Designing a minibinder against a Streptosporangiales acyl carrier protein

The target was an acyl carrier protein from Streptosporangiales, or one domain of it: MSPSEENVTAELMTFVRTRFLDGDPGGELEETSPLLEWGVLDSINSAVLLTFLNERWGDDVDLETIAARDFATVRGIAAMICARSAYPRSATSRSSSATS

The starting design was an 85-residue helical minibinder: SERREKVRRFLEGLINFVEALGGDEKLEKIDEKEFVEFLKEEFGASEKLAKEFFKEFIKFYNAPYKEKLEALDKLLSLMNKIIDQ

A model of the two together, with the target as the first chain:
Amino acid sequence: MSPSEENVTAELMTFVRTRFLDGDPGGELEETSPLLEWGVLDSINSAVLLTFLNERWGDDVDLETIAARDFATVRGIAAMICARSAYPRSATSRSSSATS
Amino acid sequence: SERREKVRRFLEGLINFVEALGGDEKLEKIDEKEFVEFLKEEFGASEKLAKEFFKEFIKFYNAPYKEKLEALDKLLSLMNKIIDQ
């Protein structure tokens, strides 16, 4: 099933909350929280997050094109995943015949 | 996919290396020669790329936020170059 941005965001929020924030008992994490600025993404946690992204969406998202600013927030990561997943999935170009 | 597997191996290898040191808190004690040889032996990195990766890796650990962002961007680029050989 193709993920919606809402579903990707929720999945990422759960991952960050459980893996990096001990369940976020204070409820401080938001999709716009600045993960690098907070220090949440140290070298291990950054690699762990990238591994998760690669294993979960790596066939649809080319990590070669990811910029560091895409990791700044959960919202940014989710937007990147959804935008890039749409591009490589063009199976047939039926509508393009109308333009030639 | 082959690329997904190469990325997985690189990132897991890096995590394992840092964990074998004792985690991020031990990164300032990392031996450049040992890290460079790790990248060369495990991933076929050129010595130049491995040394550049080491520099940015240490910078990422030590730097304030703005410089962390710059270092992370370079680390992502260097990872891709090493994987693509």
């Amino acid at each position: 099933m193709s993920p919606s941005e809402e579903n990707v965001t929720a999945e990422l929020m759960t991952f960050v909350r459980t893996r990096f924030l001990d369940g976020d008992p204070g409820g401080e994490l938001e999709e716009t929280s600045p993960l690098l600025e907070w220090g949440v993404l140290d070298s291990i946690n950054s690699a762990v997050l990238l591994t998760f992204l690669n294993e979960r969406w790596g066939d649809d998202v080319d990590l070669e094109t990811i910029a560091a600013r895409d990791f700044a927030t959960v919202r940014g990561i989710a937007a990147m995943i959804c935008a890039r997943s749409a591009y490589p999935r063009s199976a047939t170009s039926r509508s393009s015949s109308a333009t030639s | 996919s082959e690329r997904r597997e190469k990325v997985r191996r690189f990132l897991e290898g890096l995590i394992n290396f840092v964990e074998a040191l004792g985690g991020d808190e031990k990164l300032e004690k990392i031996d450049e020669k040992e890290f460079v040889e790790f990248l060369k032996e495990e991933f076929g990195a050129s010595e130049k790329l491995a040394k550049e990766f080491f520099k940015e890796f240490i910078k990422f650990y030590n730097a304030p936020y703005k410089e962390k962002l710059e270092a992370l961007d370079k680390l992502l680029s260097l990872m891709n170059k090493i994987i693509d050989q």

The target site had a largely nonpolar core of Leu36, Ile44, Ala47, Leu50, Ile66 and Ala68, with Ser43 among them and acidic residues such as Glu55, Asp59 and Glu64 at the rim. The binder covered it with helices 1, 3 and 4. All structures and binding effects described here were computed, not measured.

The first mutant, R4H with L69W, gave a predicted loss against the starting design. In binder helix 1, histidine gave up the salt bridges from Arg4 to target Glu55 and Asp59. In helix 4, tryptophan reached beyond target Leu36 and Ala68 to Arg69, Phe71 and Ala72, but the wider coverage apparently could not compensate.

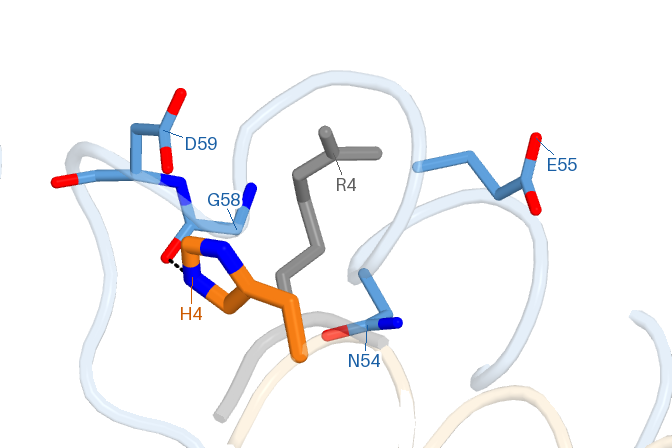
R4H near target Asn54, Glu55 and Asp59, with the old side chain gray, the new one orange and target residues blue. These views use one predicted model apiece and draw its polar contacts as dashes; the text goes by what most predictions agree on, which may be fewer bonds.

G23Y, L72I and D73V together were computed to be unfavorable. The loop tyrosine made no lasting contact, while in helix 4 Ile72 traded target Ala68 for Phe71. Valine, having no polar side-chain group, lost the hydrogen bond from binder Asp73 to the target Ala68 backbone, a plausible cost.

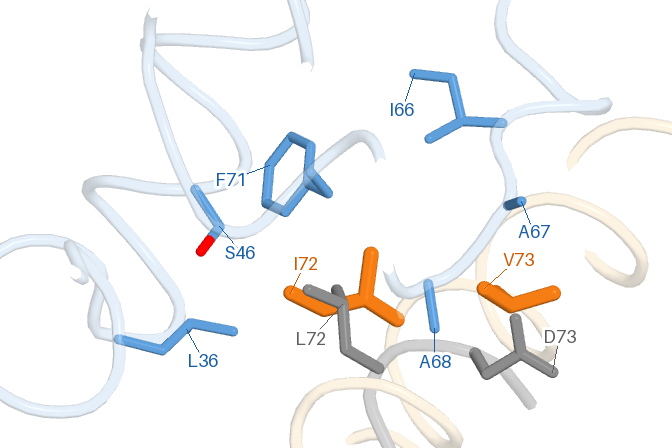
L72I and D73V with target Leu36, Ala67, Ala68 and Phe71.

Predicted binding was reduced by E12Q, L72Y and L76R. Gln12 in binder helix 1 stayed off the target, and Tyr72 left target Leu36 for Ala67 and Phe71. Arg76 in helix 4 hydrogen-bonded to the backbone of target Glu64 and Ile66, but its charge may have suited this nonpolar spot less than leucine.

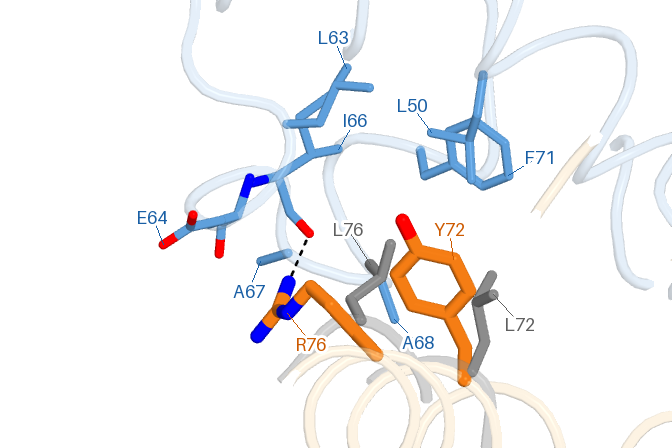
L76R and L72Y with target Glu64, Ile66, Ala68 and Phe71.

The calculation disfavored S1H, R3N and V18W. At the binder's N-terminus, histidine lost serine's hydrogen bonds to target Asp59. In helix 1, Asn3 hydrogen-bonded to target Glu64, and Trp18 met target Ile44 as valine had. Removing a positive charge beside the acidic rim may have contributed.

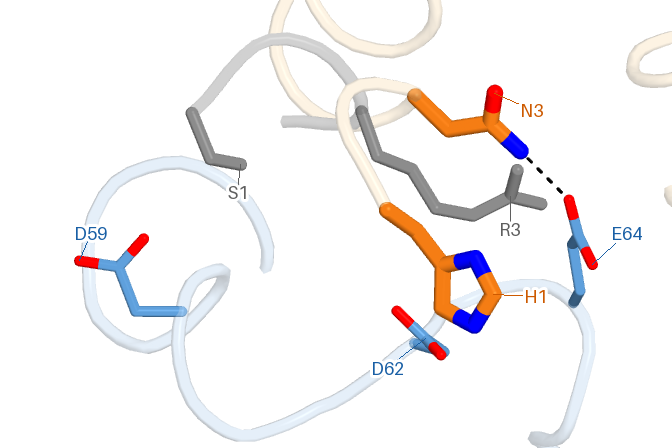
R3N and S1H beside target Asp59, Asp62 and Glu64.

L27Y, L72I and L76I were expected to reduce affinity. The loop tyrosine gained hydrogen bonds to target Asp42 and the backbone of Ser43 and Ile44, and binder Ile72 kept leucine's partners. However, Ile76 lost target Ala67, and binder Asn80 lost its bond to the target Glu64 backbone. Perhaps β-branched side chains fitted helix 4 poorly.

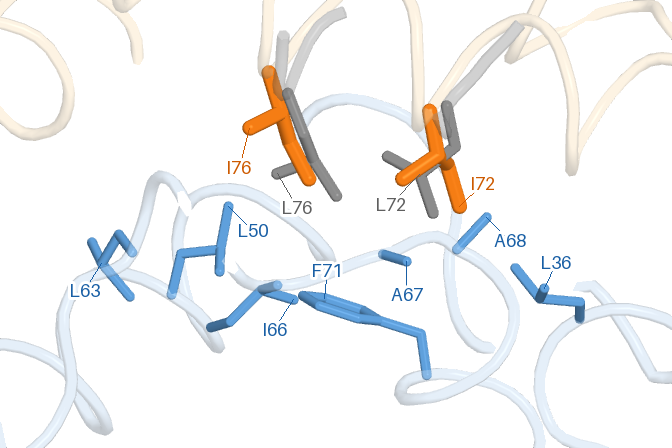
L76I and L72I with target Leu36, Ile66, Ala67 and Ala68.

K48E with Y61H gave a predicted gain and became the running best. Both lay in binder helix 3, where neither original residue had held a lasting target contact. Glu48 still made none, and the smaller His61 only grazed target Ser43, so these contacts did not explain the gain.

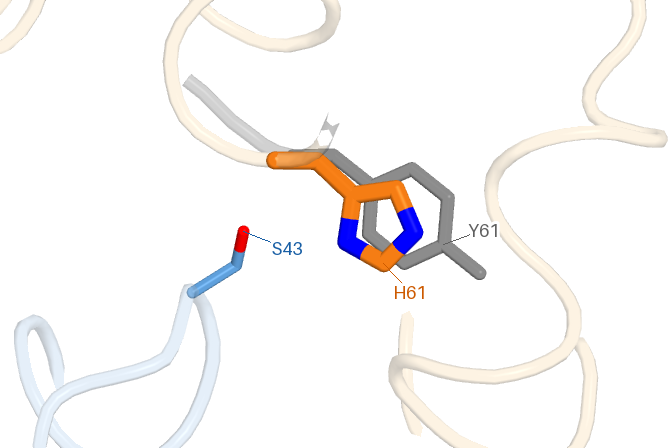
Y61H beside target Ser43.

Adding E2K, K68A and L72F was computed to be favorable, and these mutations were carried forward too. Binder Lys2 in helix 1 and Ala68 in helix 4 stayed clear of the target. Phe72 kept leucine's contacts with target Leu36, Ala68 and Phe71 and added Ser46, suggesting that the ring filled this hollow better, although its effect was not isolated. In this running best, binder His61 lay against target Asp42, Ser43 and Ile44 and hydrogen-bonded with Ser43.

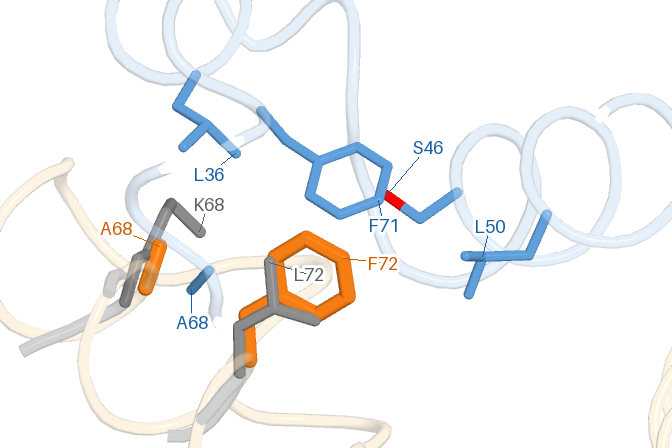
L72F and K68A with target Leu36, Ser46, Ala68 and Phe71.

L11F with L76F produced a large predicted loss against the new running best. In helix 1, Phe11 touched target Ala47 and Leu50 just as leucine had. Binder Phe76 kept target Leu50 and Ile66 but exchanged Ala67 for Glu64. With both rings converging on Leu50, crowding was a reasonable explanation.

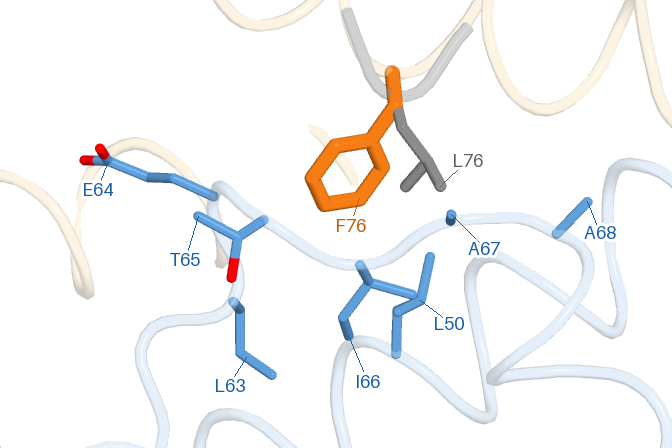
L76F with target Leu50, Glu64, Ile66 and Ala67.

K6R and Y65K left predicted binding essentially unchanged and were not retained. Position 6 in binder helix 1 remained out of contact. In helix 4, Lys65 lost tyrosine's contact with target Leu36 but stayed against Glu37, whose opposite charge may have made up the difference.

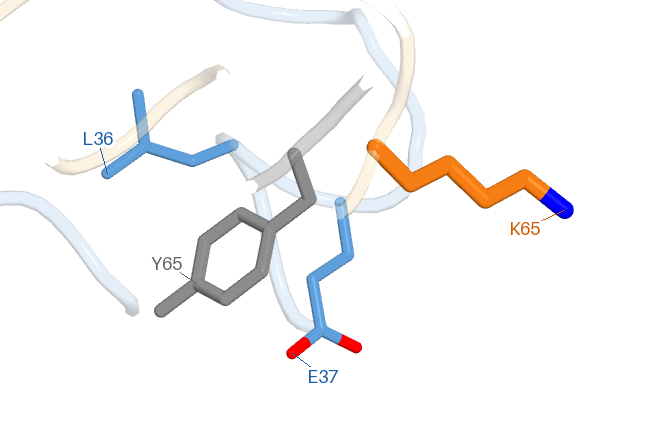
Y65K beside target Leu36 and Glu37.

Combining F60L, Y65K and L69A was disfavored by the calculation. Phe60 in binder helix 3 had spanned target Leu36, Leu41, Asp42, Ser43 and Ser46; leucine reached only Asp42 and Ser43, and neighboring binder His61 lost contacts too. Ala69 merely brushed the target. Since Y65K had seemed tolerated, the two shortened hydrophobic side chains were the likelier cause.

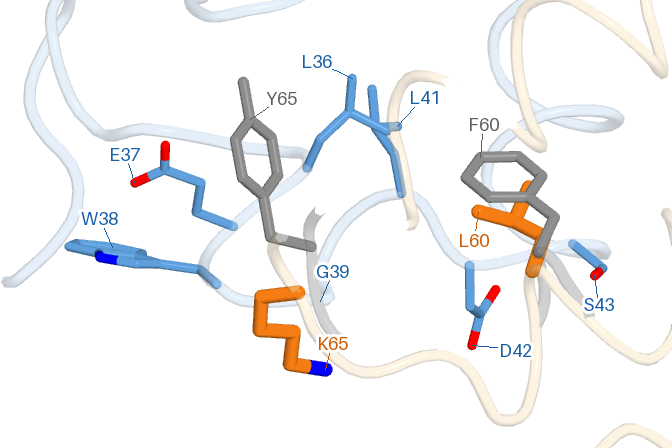
F60L and Y65K with target Leu36, Glu37, Leu41 and Ser43.

A predicted loss followed from E12T, F60L and F72L. Threonine removed the like-charge pairing of binder Glu12 with target Glu55, in principle a relief. But binder Leu60 again covered less surface and Leu72 no longer reached target Ser46, so losing the rings probably outweighed it.

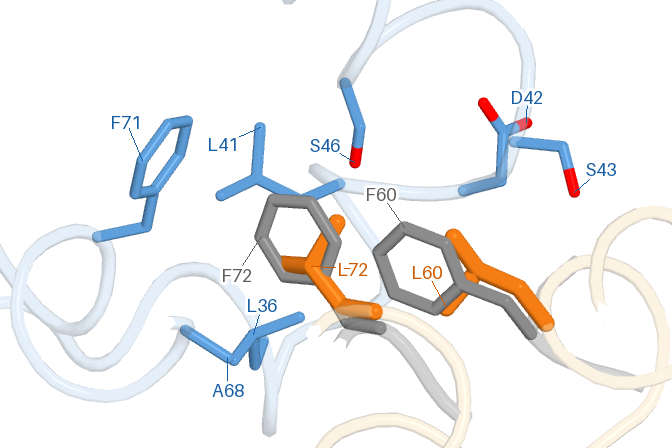
F60L and F72L with target Leu36, Ser43, Ser46 and Phe71.

R3K, R4E and F60L were computed to be strongly unfavorable. Binder Lys3 preserved arginine's salt bridge to target Glu64, whereas Glu4 turned the bridge to target Asp59 into a meeting of negative charges. Leu60 lost the same contacts as before, and the charge reversal plausibly deepened the loss.

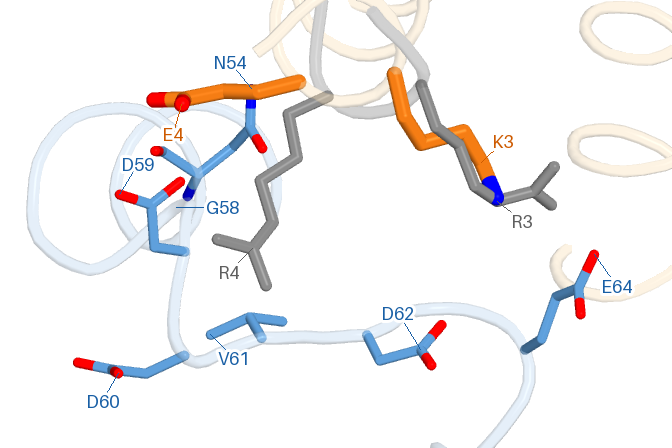
R4E and R3K with target Asn54, Gly58, Asp59 and Glu64.

With F60Y and N80Q, predicted binding was greatly reduced. Gln80 in binder helix 4 rested against target Glu64, like asparagine. Tyr60 hydrogen-bonded to target Ser46 and the Leu41 backbone but lost the ring's packing against Leu36, Leu41 and Asp42. Accommodating the hydroxyl may have pulled the ring from its nonpolar seat.

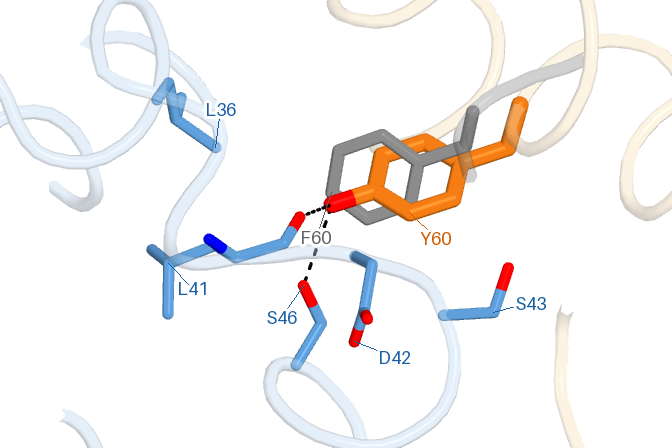
F60Y with target Leu36, Leu41, Ser43 and Ser46.

The F57L and L76A mutant was expected to reduce affinity. Phe57 in binder helix 3 had covered target Ser43 and Ile44, its backbone bonding to Ser43, while leucine scarcely reached that serine. Ala76 withdrew from target Leu50 and Ala67 and only skimmed Ile66. Both mutations probably left gaps.

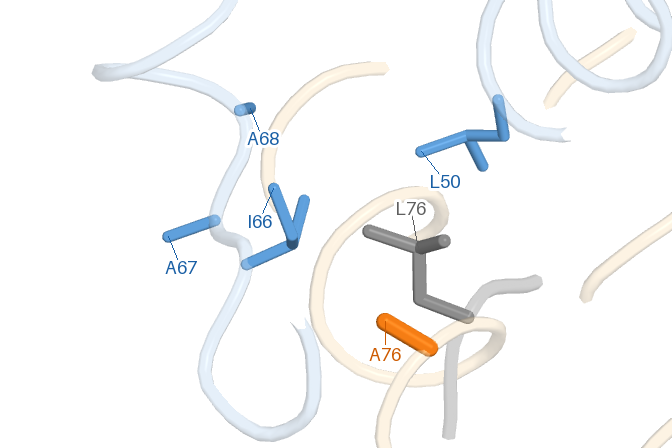
L76A with target Leu50, Ile66 and Ala67.

The calculation strongly disfavored E12F, L27N and L69I. Binder Phe12 found target Thr51, and Ile69 shifted from target Ala68 to Leu36. In the loop, polar Asn27 abandoned leucine's contact with target Ile44, which binder Phe57 also lost. Uncovering that isoleucine may have mattered, though the contacts did not clearly account for so large a loss.

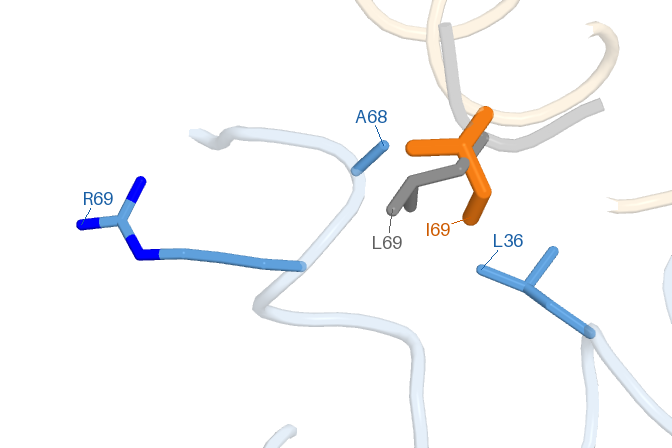
L69I with target Leu36, Ala68 and Arg69.

R4E, R8K and N80L brought a large predicted loss. Lys8 in binder helix 1 gained a salt bridge to target Glu55, and Leu80 added contact with target Leu63. Against those additions, Glu4 once more faced target Asp59. Both mutants carrying R4E fared very poorly, consistent with repulsion there.

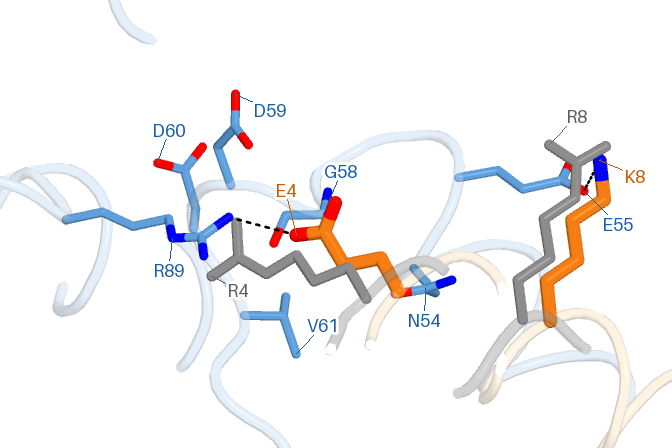
R4E and R8K with target Asn54, Glu55 and Asp59.

S1P, L27I and F60N were expected to reduce affinity sharply. Proline removed only a marginal contact with target Asp59, and binder Ile27 still met target Ile44. Asn60 hydrogen-bonded to target Ser43 but surrendered the ring's other partners, and binder His61 loosened, making F60N the leading suspect.

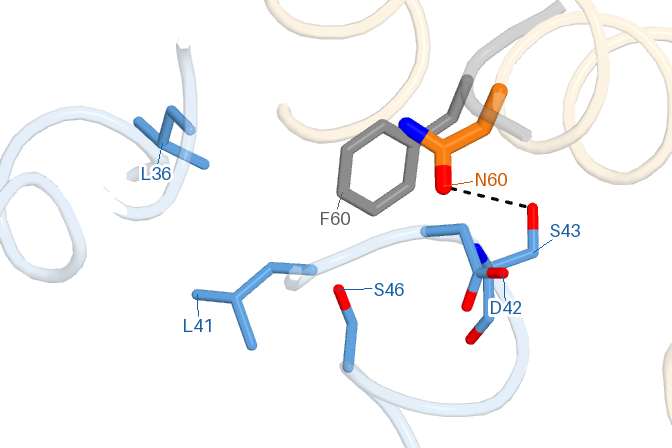
F60N with target Leu36, Leu41, Asp42, Ser43 and Ser46.

R3Y, F60L and L69A were computed to be unfavorable. Binder Tyr3 lay against target Leu63 and Glu64 and bonded to the latter's backbone, at the price of arginine's salt bridge. Binder Leu60 and Ala69 again drew back from target Leu36 and Ala68 respectively, so thinner nonpolar packing likely contributed.

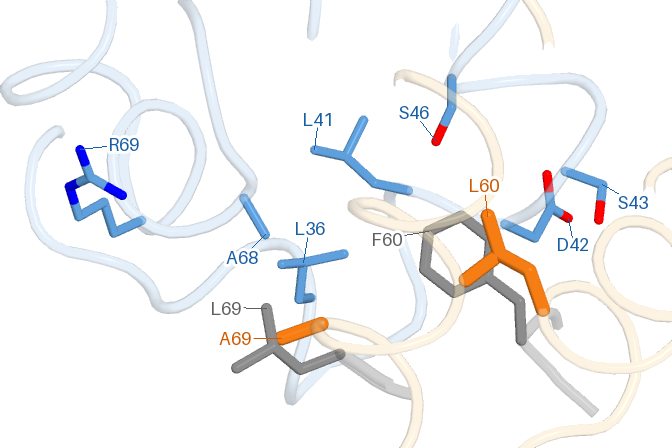
F60L and L69A with target Leu36, Leu41, Ser43 and Ala68.

Predicted binding was much reduced by Y65E, F72Q and L76I. Binder Glu65 kept tyrosine's partners but placed an acid beside target Glu37. Gln72 hydrogen-bonded to target Ser46 while losing Leu36 and Phe71, and Ile76 retained only target Ile66. Here too, a new hydrogen bond seemed a poor exchange for hydrophobic contact.

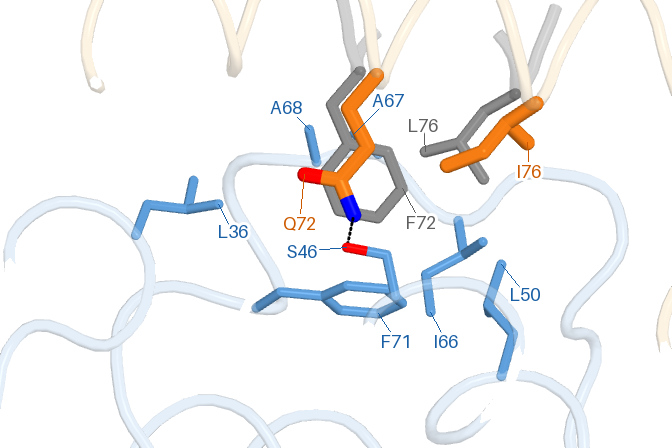
F72Q and L76I with target Leu36, Ser46, Ile66 and Phe71.

The overall best design carried E2K, K48E, Y61H, K68A and L72F, a large predicted gain over the start: SKRREKVRRFLEGLINFVEALGGDEKLEKIDEKEFVEFLKEEFGASEELAKEFFKEFIKFHNAPYKEALEAFDKLLSLMNKIIDQ

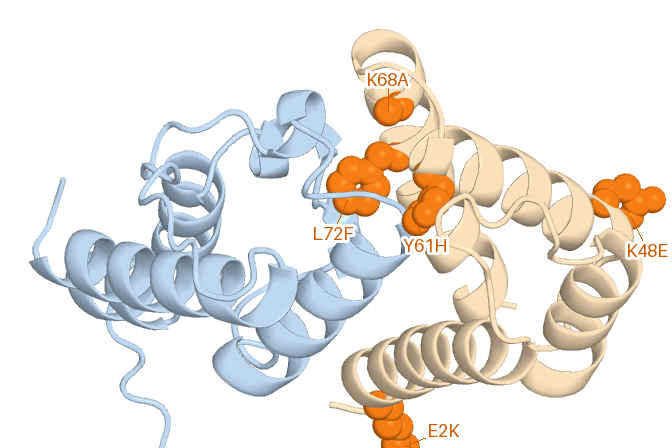
The final complex, with the target pale blue, the binder pale orange and side chains that differ from the start as orange spheres.

For this target, the predictions favored a hydrophobic center built on phenylalanines at binder positions 60 and 72, both touching target Leu36 and Ser46. Around it they favored keeping binder Leu11 and Leu76 against target Leu50, binder Leu27 and Phe57 over target Ile44, binder His61 beside target Ser43, and binder Leu69 and Asp73 at target Ala68. At the acidic rim they favored positive charge, particularly binder Arg4 facing target Asp59, and probably a basic residue at position 3 facing target Glu64. Binder position 65 appeared to accept either tyrosine or lysine.

The predictions disfavored an acid at binder position 4, smaller or more polar replacements for Phe60 and Phe72, and larger, smaller, β-branched or charged replacements for Leu76. Because mutations always came in groups, these assignments remain inferences, but the calculation repeatedly favored well-fitted nonpolar packing over new hydrogen bonds made at its expense.